A binder at this site had to cover nonpolar and aromatic side chains while accommodating the acidic and basic groups scattered among them, on a surface built largely from loops and a stretch of helix. The target was a nuclear transport factor 2 family protein from Vulcaniibacterium thermophilum, and the binder was a 72-residue minibinder. All structures and effects on binding came from a model's predictions, and nothing was measured in the laboratory.

Target sequence: MEADAWSLEQALWTGGVETYERTLAPRALTVVPAERGLLDRAATMDAIRSAPRWSRVEMLERRDMRPRADIIVLAYRAEATREDGDAYRAWCSSVYVRERDGWRLALHQQTPLPKP

Starting binder: MLSDEEIKKIIKIIEKKLNKNGSKTVKVPVKHILLAVDFKFISKELKKTILKGYDFTLYQKKGKLIVKIKKK

Predicted structure:
């Protein structure tokens, strides 16, 4: 039993390039709320390399389902903060695929929520 | 999230502040919580233009983008 998808998801919010390199599938896609927000694997790595990571994240209202034994879909509401900052809030979804050495993230998408 | 236009405005503000002070640290007001992709595009534009050849770091502290220049 390797690390589960929820543990991997948690680590990606706070982790850097090493975490992403271990966890992203070869053709992973990231969809973020930005003008040029469709990122392939290389662009995702570049963005993580360029940015301070989140200090903490809460993953709330979690749901998961397995449409197949080798695919797990996560859905949740993220509340992520940097040190003295307000929380970034987003509905998130992720798709992990099973590979021989564990789960790999194939797709991650964020839909931002307004500040409460 | 920042538009291309907003990124250009941020770069101009950084340039103006650097020309004024020669400072190692520049602070720019920003309205949004910046995502990794925003840092990517701001960093790319800085490396291409006004901070070509410099090492720098970017982070956000409530309401401000902070640029810390590390060498040269």

Each trial was built on, and compared with, the best design so far, called the baseline.

## Trial 1: Phe39Val and Lys62Tyr

Binder Phe39, in helix 2, lay against target Ser50, Ala51 and Pro52, while loop residue Lys62 grazed target Asp84 and Asp86. The calculation strongly disfavored Phe39Val with Lys62Tyr. No reliable bound arrangement emerged. Valine may have been too short to cover the proline, although the two effects could not be separated.

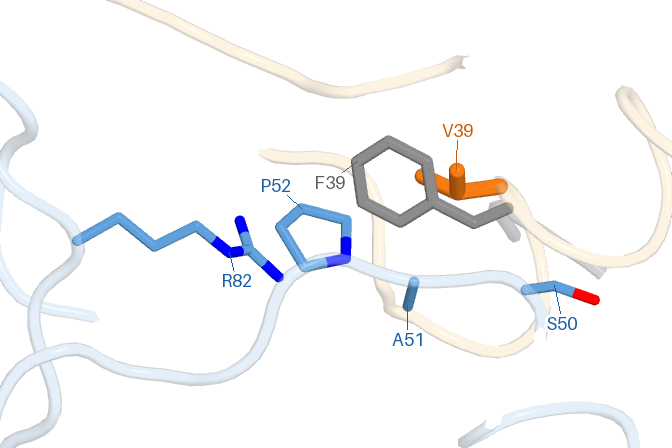
Phe39Val overlaid on the baseline pose near target Ser50, Ala51 and Pro52, with the old side chain gray, the new one orange and target residues blue. Throughout, dashed lines are the polar contacts of just the one model drawn; the description keeps to bonds found in a majority of the models.

## Trial 2: Asp4Lys and Leu35Gly

In helix 1, binder Asp4 formed a salt bridge with target Arg36 and a backbone hydrogen bond to target Glu35. Loop residue Leu35 rested on target Pro33, Trp54 and Tyr88. With Asp4Lys and Leu35Gly, binding was far less likely, by the model. The binder could not be placed confidently. Either reversing the charge beside an arginine or emptying a hydrophobic contact could have been responsible.

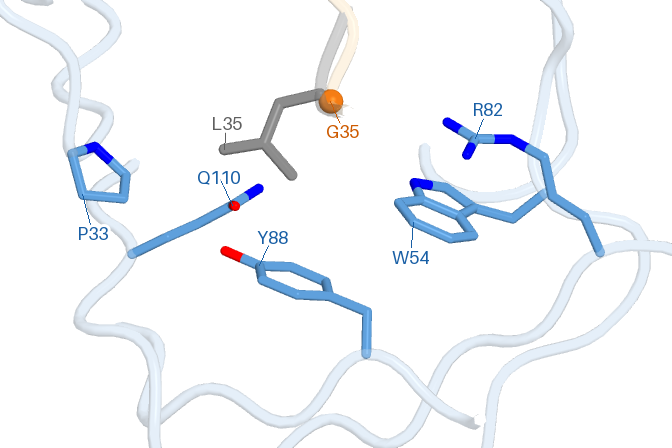
Leu35Gly with target Pro33, Trp54 and Tyr88.

## Trial 3: Leu34Tyr

Binder Leu34, in the loop before helix 2, made a backbone hydrogen bond to target Arg82. Leu34Tyr was heavily disfavored by the calculation. The tyrosine settled against target Tyr88, while binder Ile33 took over the hydrogen bond and lost its packing on target Trp54, Asp86 and Tyr88. The bulky ring apparently shifted the loop out of register.

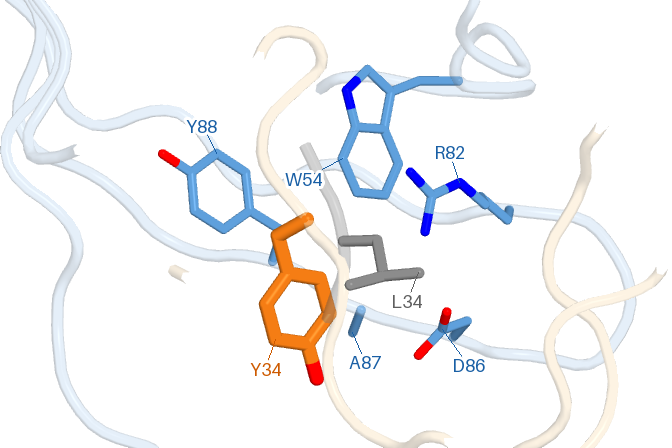
Leu34Tyr with target Trp54, Arg82 and Tyr88.

## Trial 4: Val37Leu and Phe41Val

Within binder helix 2, Val37 contacted target Val32, Ala34 and Leu39, and Phe41 lay on target Arg36. Val37Leu with Phe41Val made binding less likely, by the model. Leu37 retained only target Leu39, Val41 had no persistent partner, and binder residues 4, 39 and 40 each lost a contact. The altered shapes probably seated the helix less well.

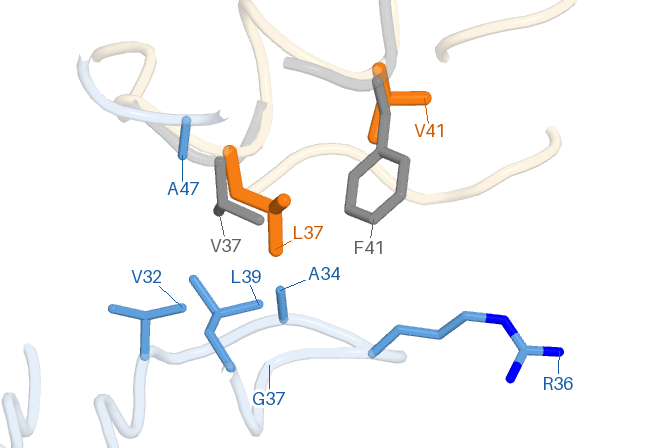
Val37Leu and Phe41Val with target Val32, Ala34, Arg36 and Leu39.

## Trial 5: Lys61Asn

Lys61, on binder strand 2, only brushed target Asp84. The calculation was indifferent to Lys61Asn, and the baseline stood. Asparagine made no lasting contact, while binder Tyr59 reached target Pro52. The lysine's charge seemed to contribute little at this stage.

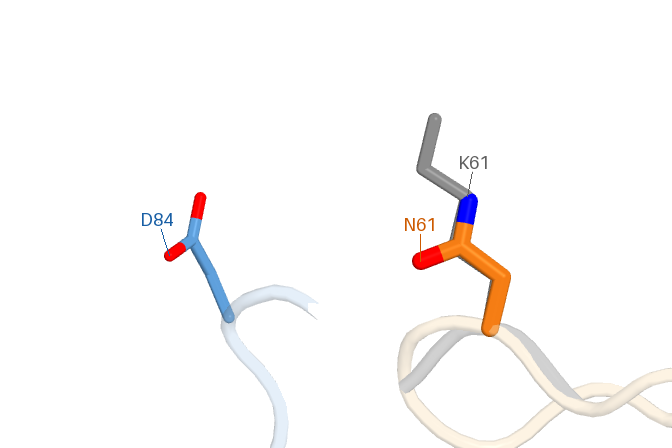
Lys61Asn with target Asp84.

## Trial 6: Ile33Val and Leu34Ala

Binder Ile33 packed against target Trp54, Asp86 and Tyr88, next to the backbone bond from Leu34 to target Arg82. The calculation disfavored Ile33Val combined with Leu34Ala. Ala34 preserved the bond, but Val33 touched only Trp54. Binder Met1 traded target Ala34 for Pro112, and binder Asp4 and Phe39 each lost a contact. Trimming two neighbors may have loosened the loop.

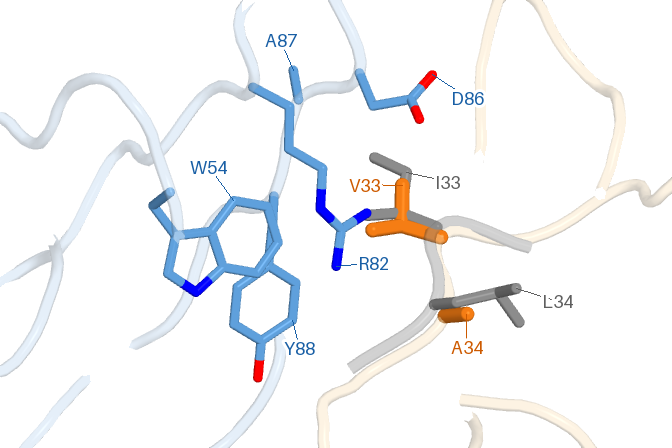
Ile33Val and Leu34Ala with target Trp54, Arg82, Asp86 and Tyr88.

## Trial 7: Leu35Phe and Phe41Tyr

Leu35Phe enlarged the binder residue lying on target Pro33, Trp54 and Tyr88, and Phe41Tyr added a hydroxyl to the ring on target Arg36. This variant was less likely to bind, by the model. Tyr41 stayed on the arginine, but Phe35 lost Trp54, and binder Lys40 lost target Ala43. A flat ring may have fitted position 35 less well than branched leucine, though the hydroxyl could also have contributed.

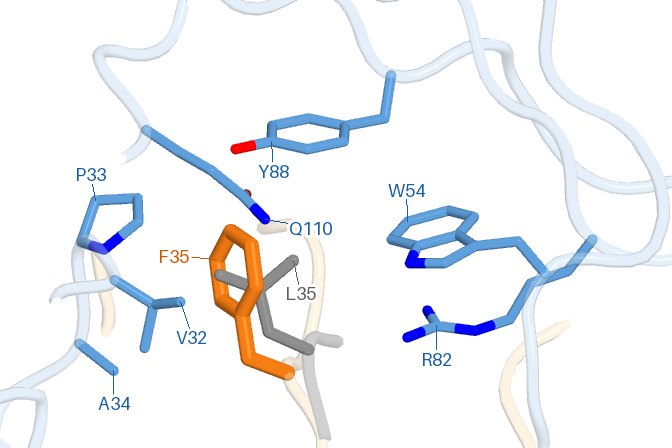
Leu35Phe with target Pro33, Trp54 and Tyr88.

## Trial 8: Ile33Val

Ile33Val alone removed one carbon from the binder side chain contacting target Trp54, Asp86 and Tyr88. Binding was about as likely as before, by the model, and the mutation was not retained. Valine kept all three partners. The setback in trial 6 therefore probably arose from Leu34Ala or from the combination.

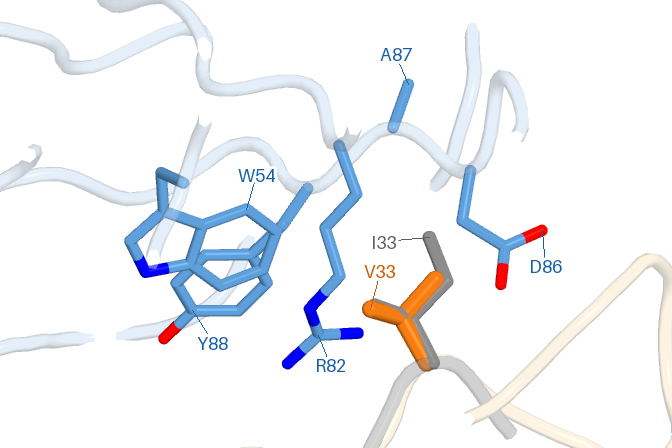
Ile33Val with target Trp54, Asp86 and Tyr88.

## Trial 9: Ile33Lys and Ser43Gln

Ile33Lys placed a charge where the binder met target Trp54, Asp86 and Tyr88, and Ser43Gln lengthened a helix 2 residue that skimmed target Ser50. The pair was sharply disfavored by the calculation. No dependable complex was predicted. Despite the nearby aspartate, lysine plausibly suited the aromatic patch poorly, but glutamine's share was unknown.

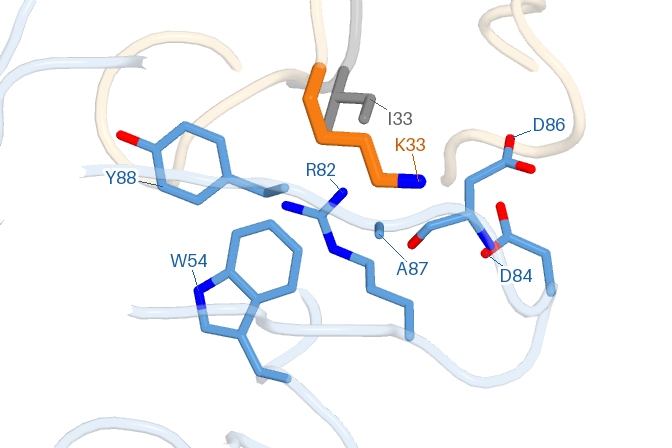
Ile33Lys with target Trp54, Asp86 and Tyr88.

## Trial 10: Phe39His

Phe39His put a smaller, more polar ring in place of the binder side chain covering target Ser50, Ala51 and Pro52. By the model, binding became less likely. Histidine kept Ala51 and Pro52 but lost Ser50, and binder Leu35 slipped from target Trp54 toward Val32. Together with trial 1, this suggested a preference for a large nonpolar ring.

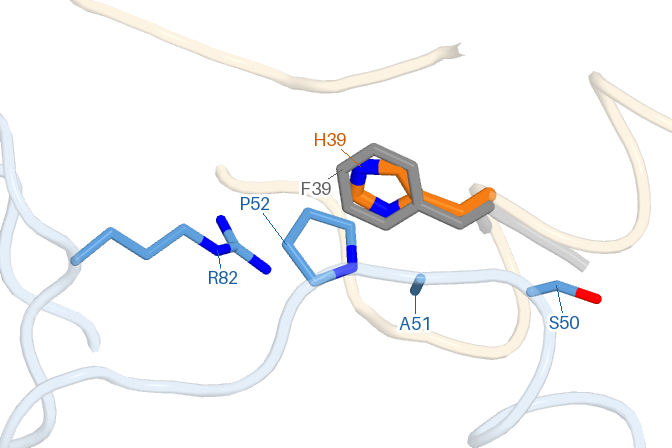
Phe39His with target Ser50, Ala51 and Pro52.

## Trial 11: Ser3Thr

Binder Ser3, in the N-terminal loop, made only glancing contact with target Glu35. The calculation favored Ser3Thr, which entered the baseline. Threonine touched Glu35 just as lightly, so the contacts did not explain the gain.

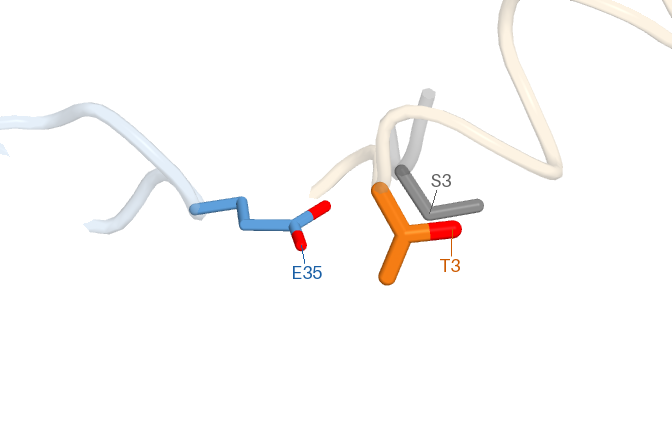
Ser3Thr with target Glu35.

## Trial 12: Met1Gly and His32Glu

Binder Met1 rested on target Pro33 and Ala34, whereas loop residue His32 had no regular partner. With Met1Gly and His32Glu the design was more likely to bind, by the model, and both were carried forward. Gly1 formed a backbone-to-backbone hydrogen bond with Pro33, and binder Tyr59 reached target Pro52. Removing the side chain may have let the terminus approach more closely. Glu32 made no sustained contact, but an indirect contribution remained possible.

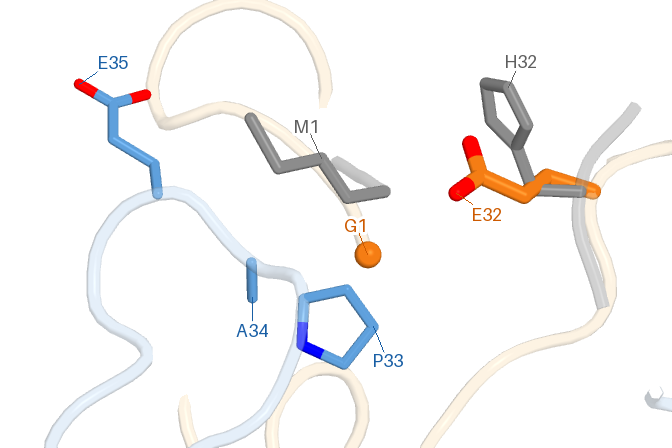
Met1Gly and His32Glu with target Pro33, Ala34 and Glu35.

## Trial 13: Lys62Glu

In the updated baseline, binder Lys62 leaned on target Asp84. Lys62Glu was neither favored nor disfavored by the calculation and was left out. Glutamate made no stable contact, and binder Tyr59 left target Pro52. Tolerance of a charge reversal suggested that this loop could avoid the aspartate at little cost.

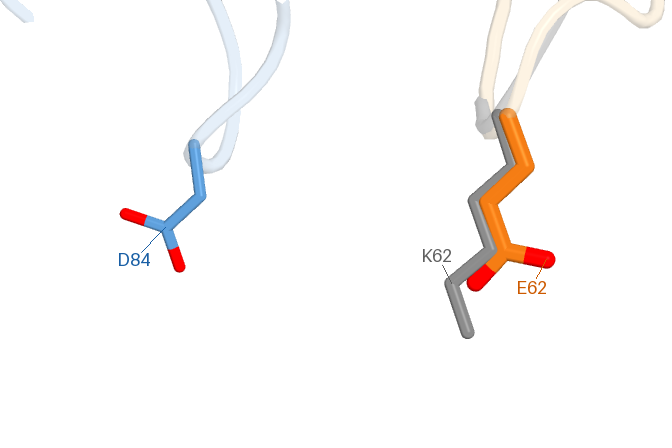
Lys62Glu with target Asp84.

## Trial 14: Asp4Ser and Phe41Ala

Asp4Ser and Phe41Ala shortened two binder residues that met target Arg36, one through a salt bridge and the other through its ring. Asp4 also contacted target Glu35. Binding became much less likely, by the model. The prediction gave no trustworthy placement. Depriving the arginine of both partners was a plausible cause, although neither loss was tested alone.

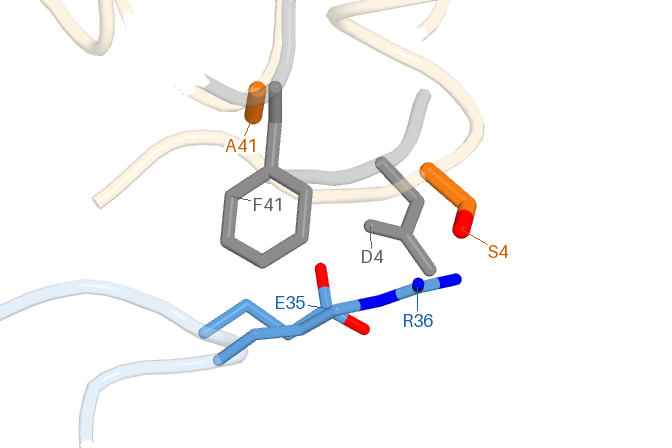
Asp4Ser and Phe41Ala overlaid on the baseline pose near target Glu35 and Arg36.

## Trial 15: Leu35Phe and Phe41Met

Leu35Phe again replaced the binder's contact with target Pro33, Trp54 and Tyr88, this time alongside Phe41Met at the residue covering target Arg36. The calculation disfavored the combination. Met41 held on to the arginine, but Phe35 lay on target Val32 and Pro33, away from both aromatic residues. Binder residues 33, 37 and 40 also lost contacts. Trp54 had now been lost in both Phe35 variants, implicating that ring without isolating it.

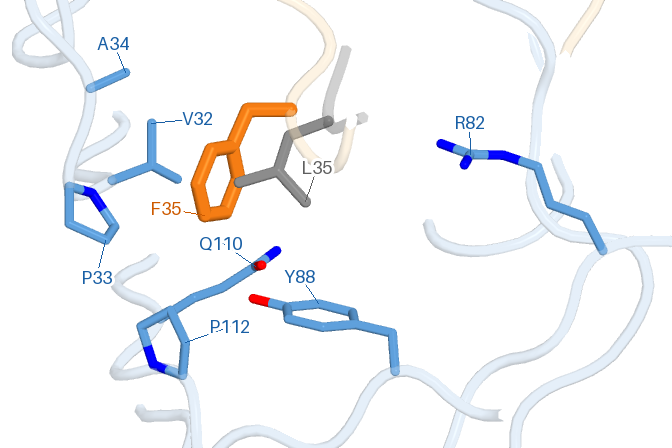
Leu35Phe with target Val32, Pro33 and Tyr88.

## Trial 16: Ala36Ile

Binder Ala36, in helix 2, sat against target Ala47. Ala36Ile left the design less likely to bind, by the model. Isoleucine nevertheless reached target Ile48 and Ala51 as well as Ala47. The added contacts did not account for the result, but a branched side chain may have crowded the closely apposed helices.

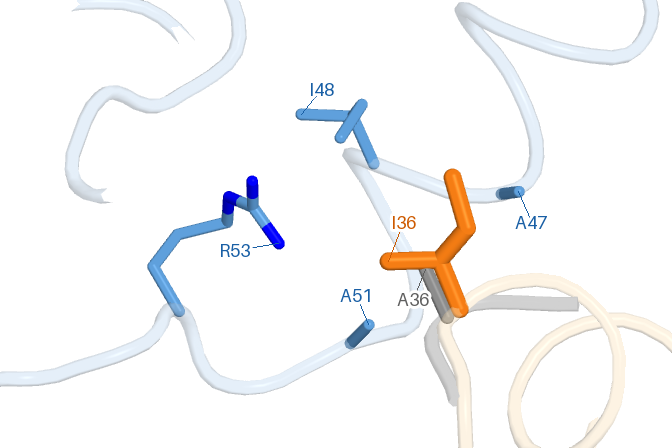
Ala36Ile with target Ala47, Ile48 and Ala51.

## Trial 17: Leu58Phe and Lys61Glu

On binder strand 2, Leu58 grazed target Pro52 and Lys61 grazed target Asp84. Leu58Phe with Lys61Glu was strongly disfavored by the calculation. The model found no convincing bound state. Glutamate, unlike the neutral asparagine tolerated earlier, may have been repelled by the acidic target loop, though this trial could not exclude an effect of the ring.

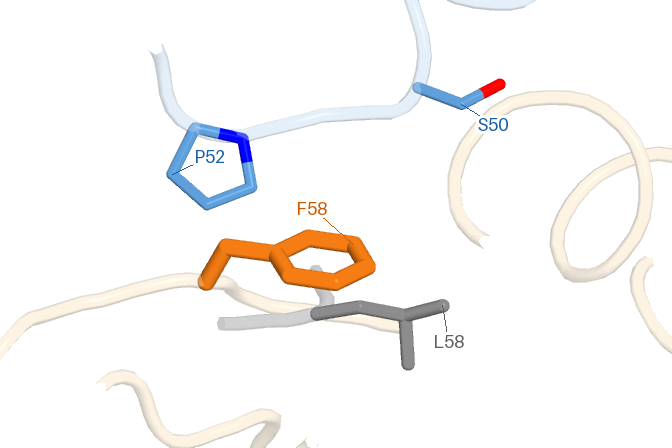
Leu58Phe overlaid on the baseline pose near target Ser50 and Pro52.

## Trial 18: Lys62Gln

Lys62Gln removed the charge from the binder side chain resting on target Asp84. By the model, the likelihood of binding was essentially unchanged, so lysine stayed. Glutamine only just reached the aspartate. As with glutamate, weakening this peripheral contact appeared to matter little.

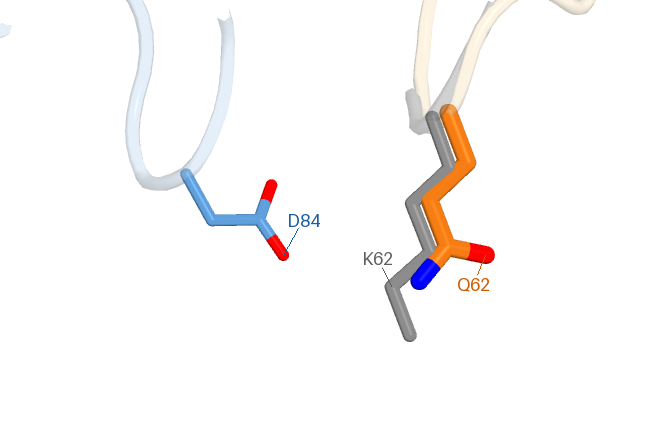
Lys62Gln with target Asp84.

## Trial 19: Lys40Tyr and Leu58Phe

Binder Lys40, in helix 2, lay along target Ala43, Asp46 and Ala47, and Leu58 brushed target Pro52. The calculation favored Lys40Tyr with Leu58Phe, and both joined the baseline. Tyr40 kept the same three partners, while Phe58 lightly touched target Ser50 and Pro52. Binder Gln60 gained a hydrogen bond to target Arg82, binder Val37 and Lys62 reached target Ala34 and Asp86 respectively, and binder Tyr59 left Pro52.

Tyrosine may have covered the alanine-rich helix face better, but the credit could not be divided. Because Phe58 was accommodated here, Lys61Glu became the likelier cause of the result in trial 17.

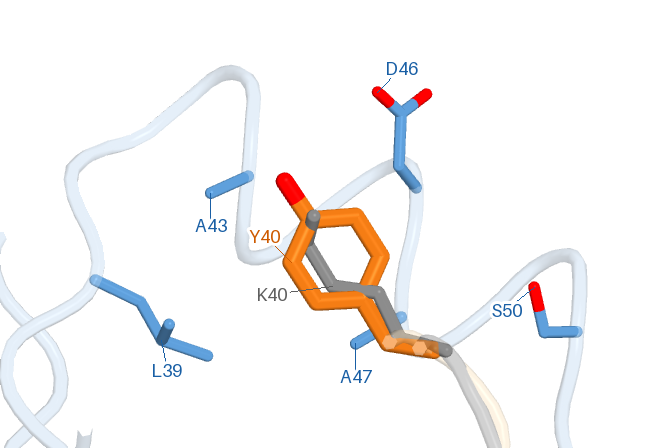
Lys40Tyr with target Ala43, Asp46 and Ala47.

## The resulting design

The best design carried Met1Gly, Ser3Thr, His32Glu, Lys40Tyr and Leu58Phe. It was far more likely to bind than the starting sequence, by the model, and its interface was predicted with confidence. Binder Lys61 and Lys62 now formed salt bridges with target Glu83 and Asp86, respectively.

Final binder: GLTDEEIKKIIKIIEKKLNKNGSKTVKVPVKEILLAVDFYFISKELKKTILKGYDFTFYQKKGKLIVKIKKK

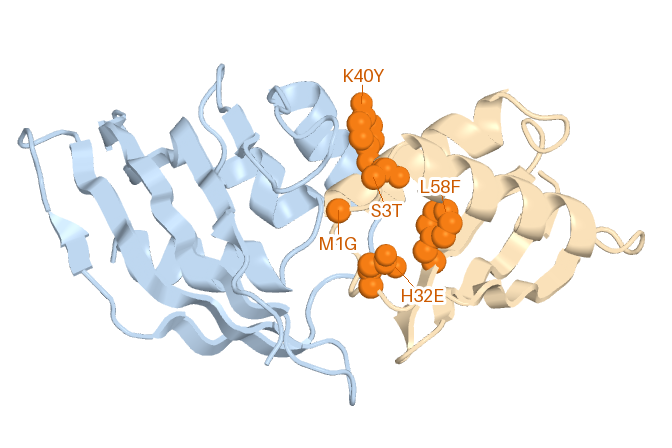
The final complex, with the target pale blue, the binder pale orange and side chains that differ from the start as orange spheres.

## What the predictions favored

The interface rested mainly on binder positions 33 to 41. The predictions favored branched aliphatic residues against target Trp54 and Tyr88, with isoleucine or valine at 33 and leucine at 35. Between them, leucine at 34 fared best, with its backbone bonded to target Arg82. Helix 2 did best with small Ala36 against target Ala47, compact Val37 against target Val32, Ala34 and Leu39, and Phe39 over target Pro52. Every variant that disturbed binder Asp4 or Phe41, the partners of target Arg36, was disfavored, although each included a second mutation.

Gains came from threonine at binder position 3, glycine at 1 paired with glutamate at 32, and tyrosine at 40 paired with phenylalanine at 58. Position 62 tolerated glutamate and glutamine when tested. The predictions argued against extra bulk at binder positions 34 and 36 and a smaller, polar ring at 39. Less certainly, on the evidence of paired mutations, they argued against lysine at 33, glycine or phenylalanine at 35, and an acidic side chain at 61.